The target, from the bacterial transcriptional regulator PhoP: MEVIARVKAQLRRCSEFNYNEKKHTETIVVGELKLDTNSCVIYKGDKPISITSIEYKLLLLLMGNPKKVFTKKQIFESVWNEPFYGDDNTIMVHISKLRDKIEEDSKNPVYLKTIRGLGYKFESKK

The starting design, a 63-residue minibinder: NKLSDDELEDYIIEYIAKITNDFYKLAKKYVGSEEDKIELEDLRDELFEYAYYALKEWRKRNQ

The predicted pose of the binder on its target:
């Protein structure tokens, strides 16, 4: 109880800094996952999951464009805002950590999928 | 010089990422086709993932 309330209070300040254009920007839903773009919180069912700012940006990109395959270059440049030179496996570290947080079985992901030779996509299990 | 268990886990994860990538960079000098280089990159990622999840499983069993 207290941990959930504390996390929500901290993330409420995130949305308060971006109030100018505030209409209710979307809650992005894929399966049981719900990304609240106003509070920068990811939920599984009704339970908030603690994530880093990089993990949030990954989710925003991928969940905002479900079923689209993103290359490692596209992901890196969108999330880090820096050129991708091709021999950096930083994305793989963050993908593994994010799967550990959102997947029921991170070894057999149903949301955040690797597309061999191409990159990653986000979708729900059929 | 003593790391907490969580700090040690992060250190190990970063080290695994480094050695798998260093191996990939060296190994790709010896493959000729772009397709083989892409397959080698996928293998690097699979090796990292295997080690990552083995570490996470070991942590769960030893809590």
């Amino acid at each position: 109880m207290e941990v959930i309330a504390r996390v929500k209070a901290q993330l409420r300040r995130c949305s308060e800094f971006n109030y100018n254009e505030k209409k209710h920007t979307e809650t992005i839903v894929v399966g049981e996952l719900k990304l609240d773009t106003n509070s920068c919180v990811i939920y599984k069912g009704d339970k908030p999951i603690s994530i880093t700012s990089i993990e949030y940006k990954l989710l925003l990109l991928l969940m905002g464009n479900p079923k689209k395959v993103f290359t490692k270059k596209q992901i890196f440049e969108s999330v880090w805002n820096e050129p991708f030179y091709g021999d950096d496996n930083t994305i793989m570290v963050h993908i593994s950590k994010l799967r550990d947080k959102i997947e029921e079985d991170s070894k057999n992901p149903v949301y955040l999928k690797t597309i061999r030779g191409l990159g990653y996509k986000f979708e729900s299990k059929k | 010089n003593k790391l907490s268990d969580d700090e040690l886990e992060d250190y190990i994860i970063e080290y695994i990422a480094k050695i798998t990538n260093d191996f990939y960079k060296l190994a790709k000098k010896y493959v000729g086709s772009e397709e083989d280089k892409i397959e080698l990159e996928d293998l690097r990622d699979e090796l990292f993932e295997y080690a990552y999840y083995a570490l996470k499983e070991w942590r769960k069993r030893n809590q």

The site has a hydrophobic patch, M92 and V93, bordered by basic K72, K97, R99 and R116 and a loop carrying D87 and N89. Below, residues numbered above 63 are the target's, and the rest are the binder's. Nothing was measured: all structures and outcomes are computed predictions. Each round changes the parent, the best design so far.

Q: Does changing I to D at position 13, D to E at 42 and F to D at 48 leave affinity intact? I13 touches K97, D42 meets R116 and G117, and F48 covers M92 and V93.

A: No, predicted affinity drops sharply, and no reliable complex emerges. Putting a charge on the hydrophobic patch is a likely cause, though that change is not isolated.

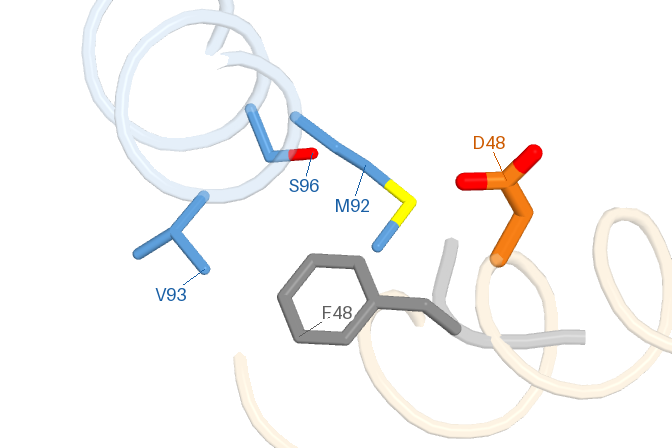
F to D at 48, overlaid on the parent's pose near M92 and V93, with the old side chain gray, the new orange and target residues blue. Each close-up shows one of several predicted models, with close polar atoms joined by dashes; the text goes by what most predictions agree on, which may be fewer bonds.

Q: Up, down or flat: how does E to D at position 46 affect binding? E46 forms a salt bridge with R116.

A: Up, in the prediction, and this becomes the parent. The bridge remains, perhaps held more steadily by the shorter, less flexible acid.

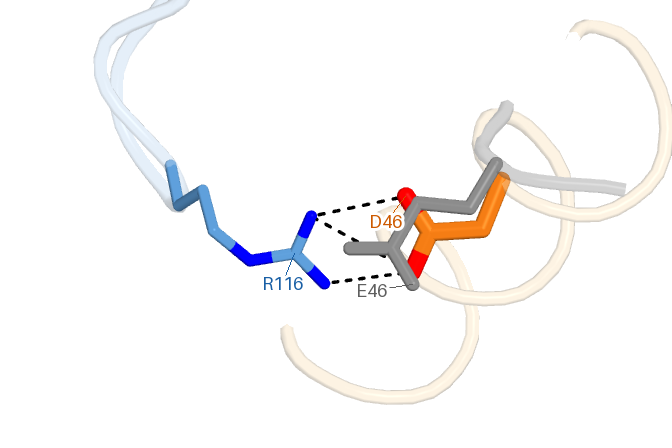
E to D at 46, beside R116.

Q: Does Y to H at position 53 make a better or worse binder? Y53 lies against S106 and K107, hydrogen bonding to the S106 backbone.

A: A better one, as modelled, and the change is kept. H53 touches both residues without that hydrogen bond, so the contacts do not explain the gain.

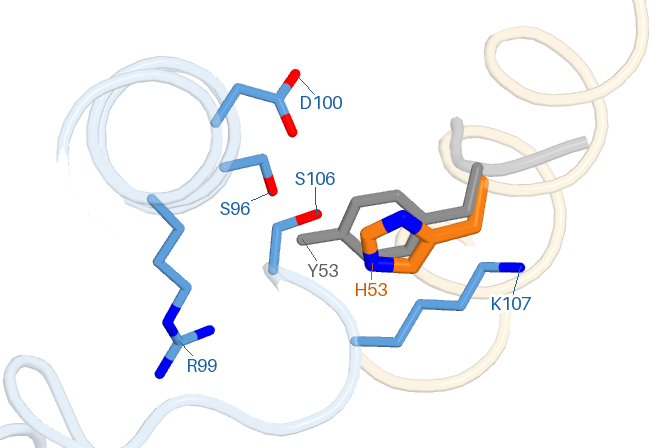
Y to H at 53, near S106 and K107.

Q: Does affinity survive D to E at position 45? D45 pairs with K72.

A: No, predicted affinity drops. E45 keeps K72 and reaches M92, T114 and Y120, but E41 loses its own bridge to K72. The longer acid may disturb the arrangement around that lysine.

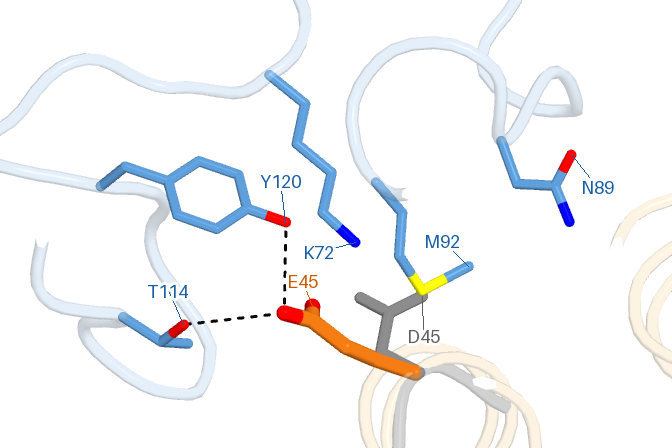
D to E at 45, among K72, M92, T114 and Y120.

Q: Does binding go up, down or stay flat with V to L at position 31, D to I at 42 and D to E at 45? V31, in a loop, has no lasting contact. D42 touches R116 and hydrogen bonds to the G117 backbone, and D45 pairs with K72.

A: Down, by prediction. L31 stays uninvolved and I42 loses the G117 bond, which E45 picks up. Either interface change could be responsible.

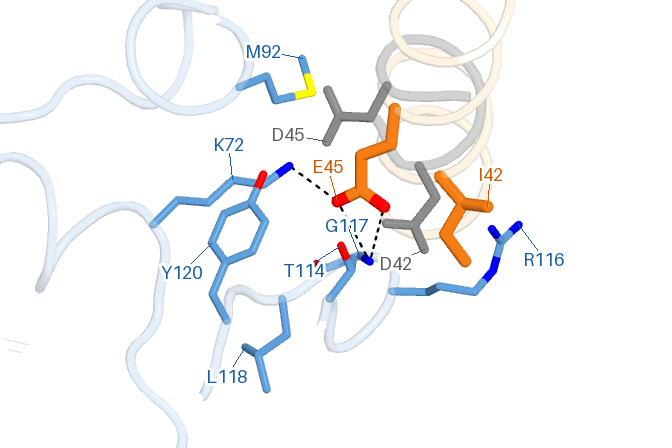
D to E at 45 and D to I at 42, near K72, R116 and G117.

Q: Is the binder better or worse with only D to I at position 42, the neighbor of R116 and G117?

A: Worse, as computed. Isoleucine rests against both, but its side chain cannot hydrogen bond, suggesting that the polar link to G117 matters.

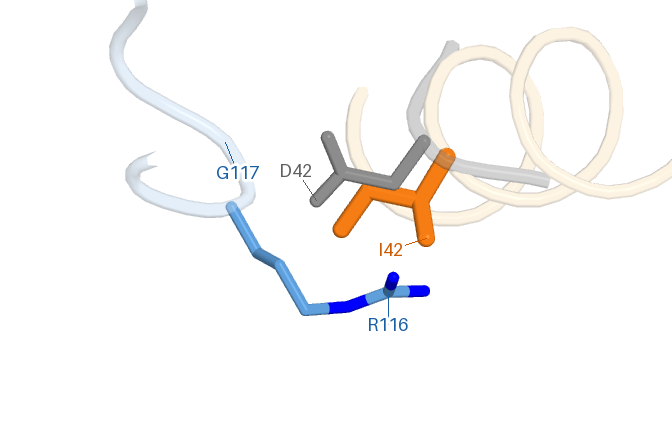
D to I at 42, beside R116 and G117.

Q: Does D to Q at position 46, the salt bridge partner of R116, leave affinity intact?

A: No, predicted affinity falls. Neutral Q46 makes no stable contact. D42 takes up the bridge to R116 but lets go of G117, so two acids seem to serve this region better than one.

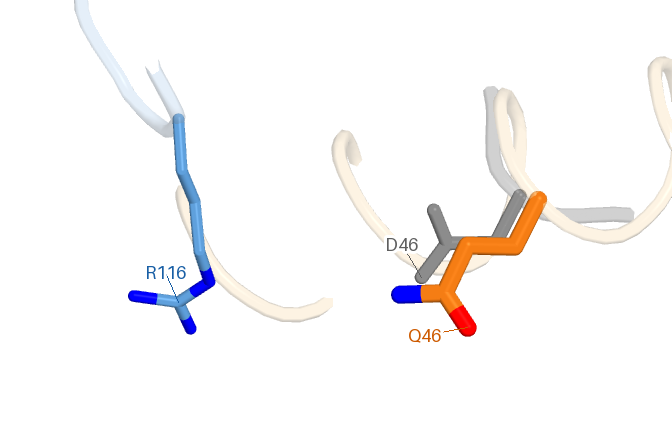
D to Q at 46, near R116.

Q: Up, down or flat for K to L at position 25, D to E at 45 and E to L at 49? K25 touches D87, D45 pairs with K72, and E49 touches M92 and bridges to R99.

A: Flat, in the model, so the parent stays. L25 and L49 still touch D87 and M92 respectively, while the bridges to K72 and R99 disappear. E45 hydrogen bonds to T114 and Y120, and gains and losses may cancel.

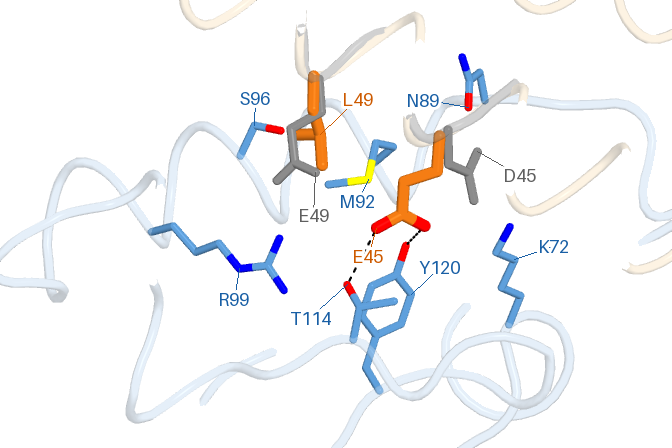
D to E at 45 and E to L at 49, near K72, M92, R99 and Y120.

Q: Could you assess whether K to Y at position 28, D to Q at 46 and E to M at 49 make a better or worse binder? The old residues bridge to D87, R116 and R99 respectively.

A: A far worse one, by prediction. All three bridges vanish, and M49 only grazes S96. Losing several charge pairs probably compounds the cost.

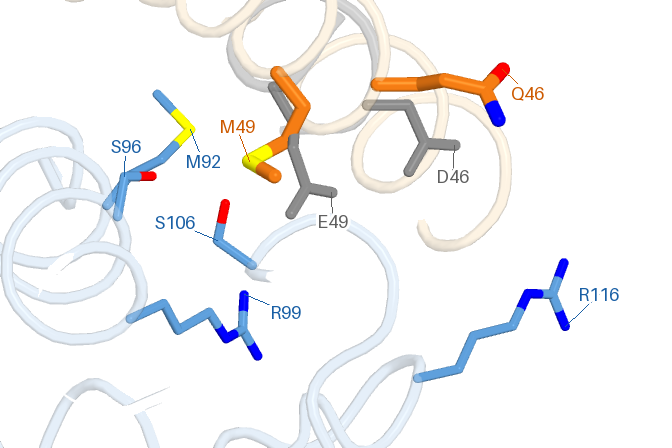
E to M at 49 and D to Q at 46, near S96, R99 and R116.

Q: Does affinity hold with D to P at position 45, the partner of K72?

A: No, predicted affinity drops steeply, and the binder cannot be placed with confidence. Proline removes the charge and probably distorts the second helix, which carries much of the interface.

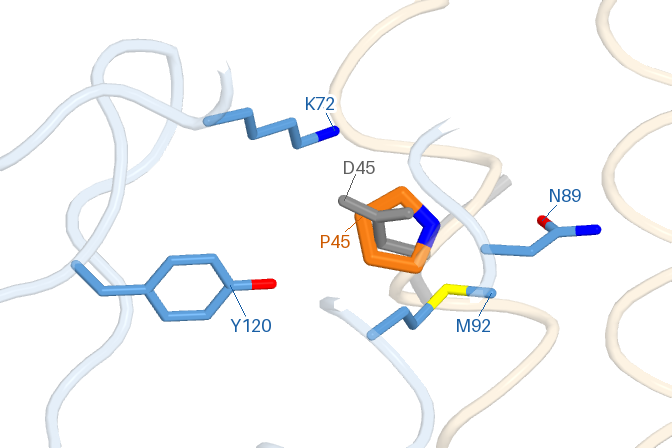
D to P at 45, near K72 and M92.

Q: Up, down or flat for E to Y at position 14? E14 only brushes V93.

A: Flat, as predicted by the model, and the parent stands. Y14 lies against V93 and hydrogen bonds to H94, but added contacts need not bring a gain.

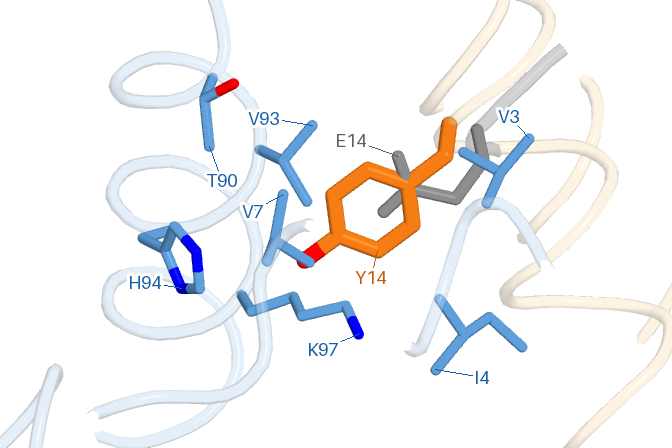
E to Y at 14, near V93 and H94.

Q: Does R to H at position 44 give a better or worse binder? R44 touches N89 and sits near K72, another positive charge.

A: Much worse, as modelled. H44 touches N89 and M92, while the K28 bridge to D87 and the E49 bridge to R99 are lost. Despite the apparent repulsion, arginine may help seat the whole binder.

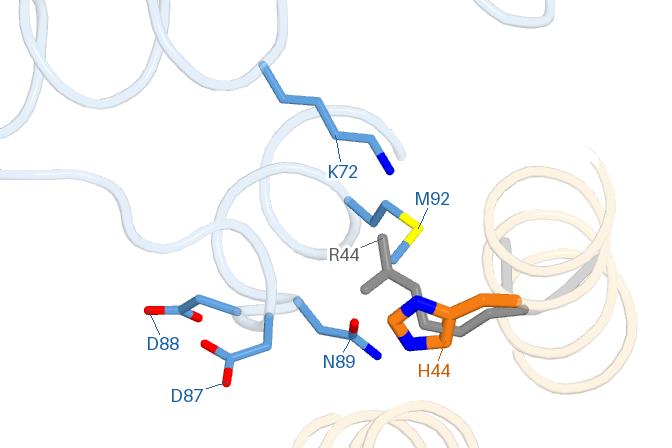
R to H at 44, near K72, N89 and M92.

Q: Is affinity intact after K to R at position 28, D to A at 46 and E to D at 49? Their salt bridge partners are D87, R116 and R99.

A: No, predicted affinity plunges, leaving no trustworthy pose. Losing the acid at 46 is a plausible contributor, but the changes cannot be separated.

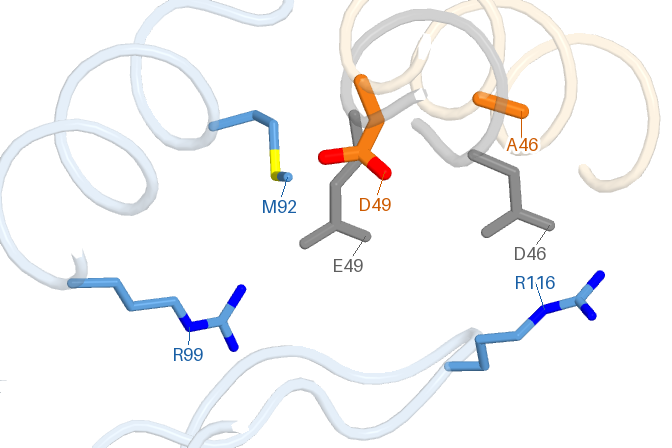
E to D at 49 and D to A at 46, near R99 and R116.

Q: Up, down or flat for D to E at position 10, I to T at 38 and E to D at 49? D10 pairs with K97, I38 touches G117, and E49 meets M92 and R99.

A: Flat, by computation, and the parent is unchanged. E10 and T38 keep the old contacts. D49 trades R99 for a hydrogen bond to S96, suggesting that this bridge is dispensable.

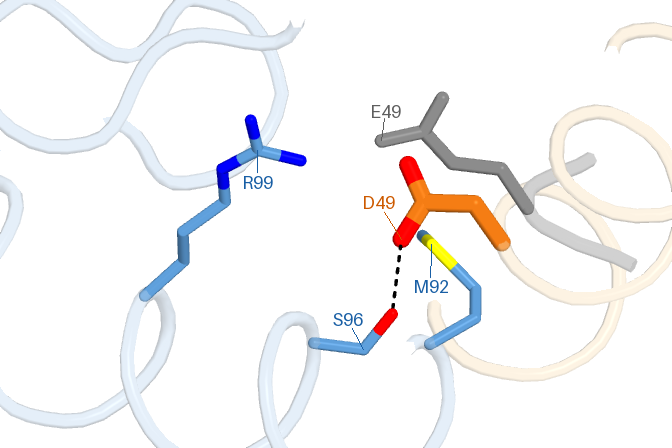
E to D at 49, near M92, S96 and R99.

Q: Better or worse with N to S at position 21, K to L at 28 and R to F at 44? N21 bonds to the D87 backbone, K28 pairs with D87, and N21 and R44 touch N89.

A: Worse, in the prediction. S21 preserves its contacts, but L28 and F44 find no steady partner. Hydrophobic side chains seem ill suited to these positions beside a polar loop.

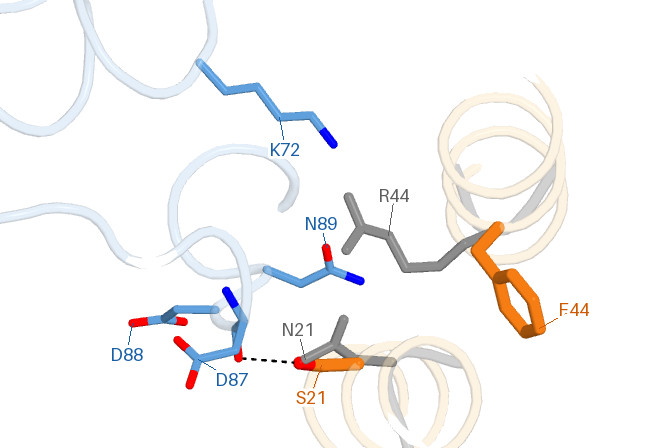
N to S at 21 and R to F at 44, near D87 and N89.

Q: Does K to R at position 25, which rests against D87, preserve affinity?

A: Yes, predicted affinity is about the same, and the parent stays. R25 adds a salt bridge and a backbone hydrogen bond to D87, perhaps offset by the cost of shedding water.

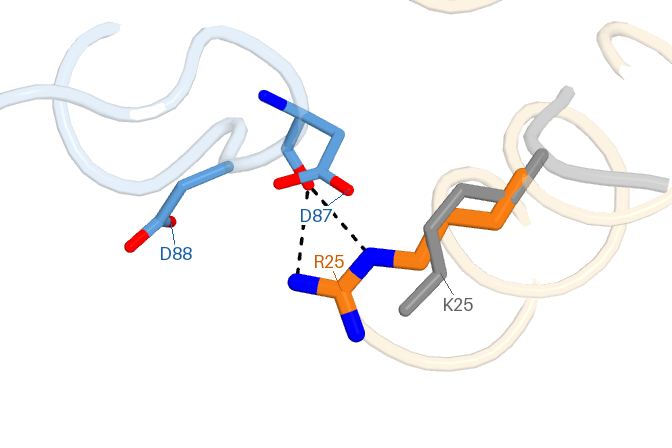
K to R at 25, beside D87 and D88.

Q: Up, down or flat for D to A at position 42, E to M at 49 and E to Q at 57? D42 meets R116 and G117, E49 meets M92 and R99, and E57 has no regular contact.

A: Down, as computed. The G117 bond and R99 bridge are lost, and Q57 just skims K107. The round with isoleucine alone makes position 42 a likely contributor.

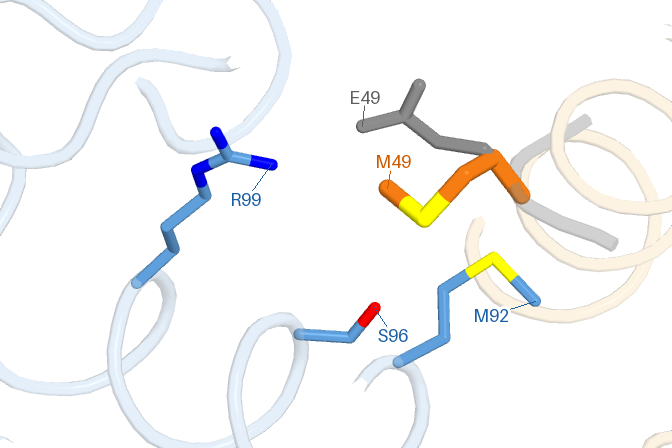
E to M at 49, near M92, S96 and R99.

Q: Do E to Y at position 14, T to A at 20 and E to D at 57 make a better or worse binder? E14 brushes V93, T20 hydrogen bonds to N89, and E57 lacks a stable partner.

A: A better one, by prediction, and all three are kept. Y14 engages V93 and H94, A20 grazes M92, and D57 bridges to K107. Loop contacts also shift, with N21 bonding to the N89 backbone and K25 pairing with D88. Since Y14 alone is neutral, the gain probably needs at least one of the other changes.

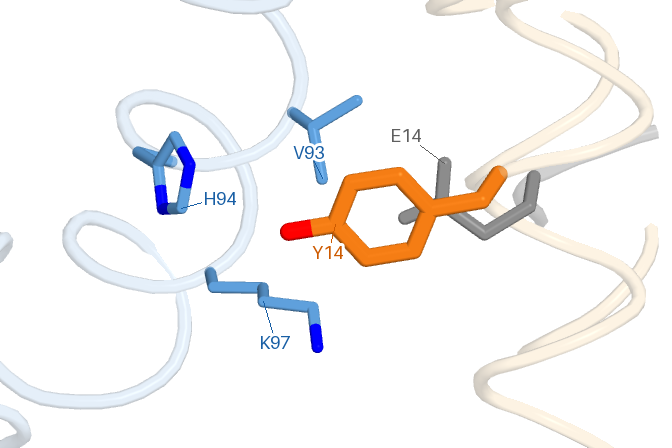
E to Y at 14, near V93, H94 and K97.

That round gives the best design, predicted to bind far better than the start, with Y14, A20, D46, H53 and D57: NKLSDDELEDYIIYYIAKIANDFYKLAKKYVGSEEDKIELEDLRDDLFEYAYHALKDWRKRNQ

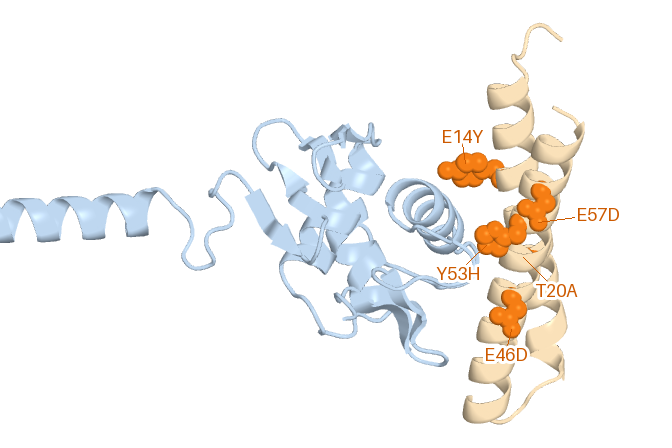
The final complex, with the target pale blue, the binder pale orange and the side chains that differ from the start as orange spheres.

Q: What does this target want from a binder?

A: The predictions favor short acids along the second helix: D42 for R116 and the G117 backbone, D45 for K72, and D46 for R116. They also favor arginine at 44 beside N89, and histidine over tyrosine at 53. Evidence from combined changes supports, less firmly, a hydrophobic F48 over M92 and V93, K28 opposite D87, and Y14, A20 and D57 as a set. Positions 25 and 49 are more tolerant. The predictions argue against neutral residues at 42 or 46, proline or a lone change to glutamate at 45, and replacing R44 merely because it sits near a like charge.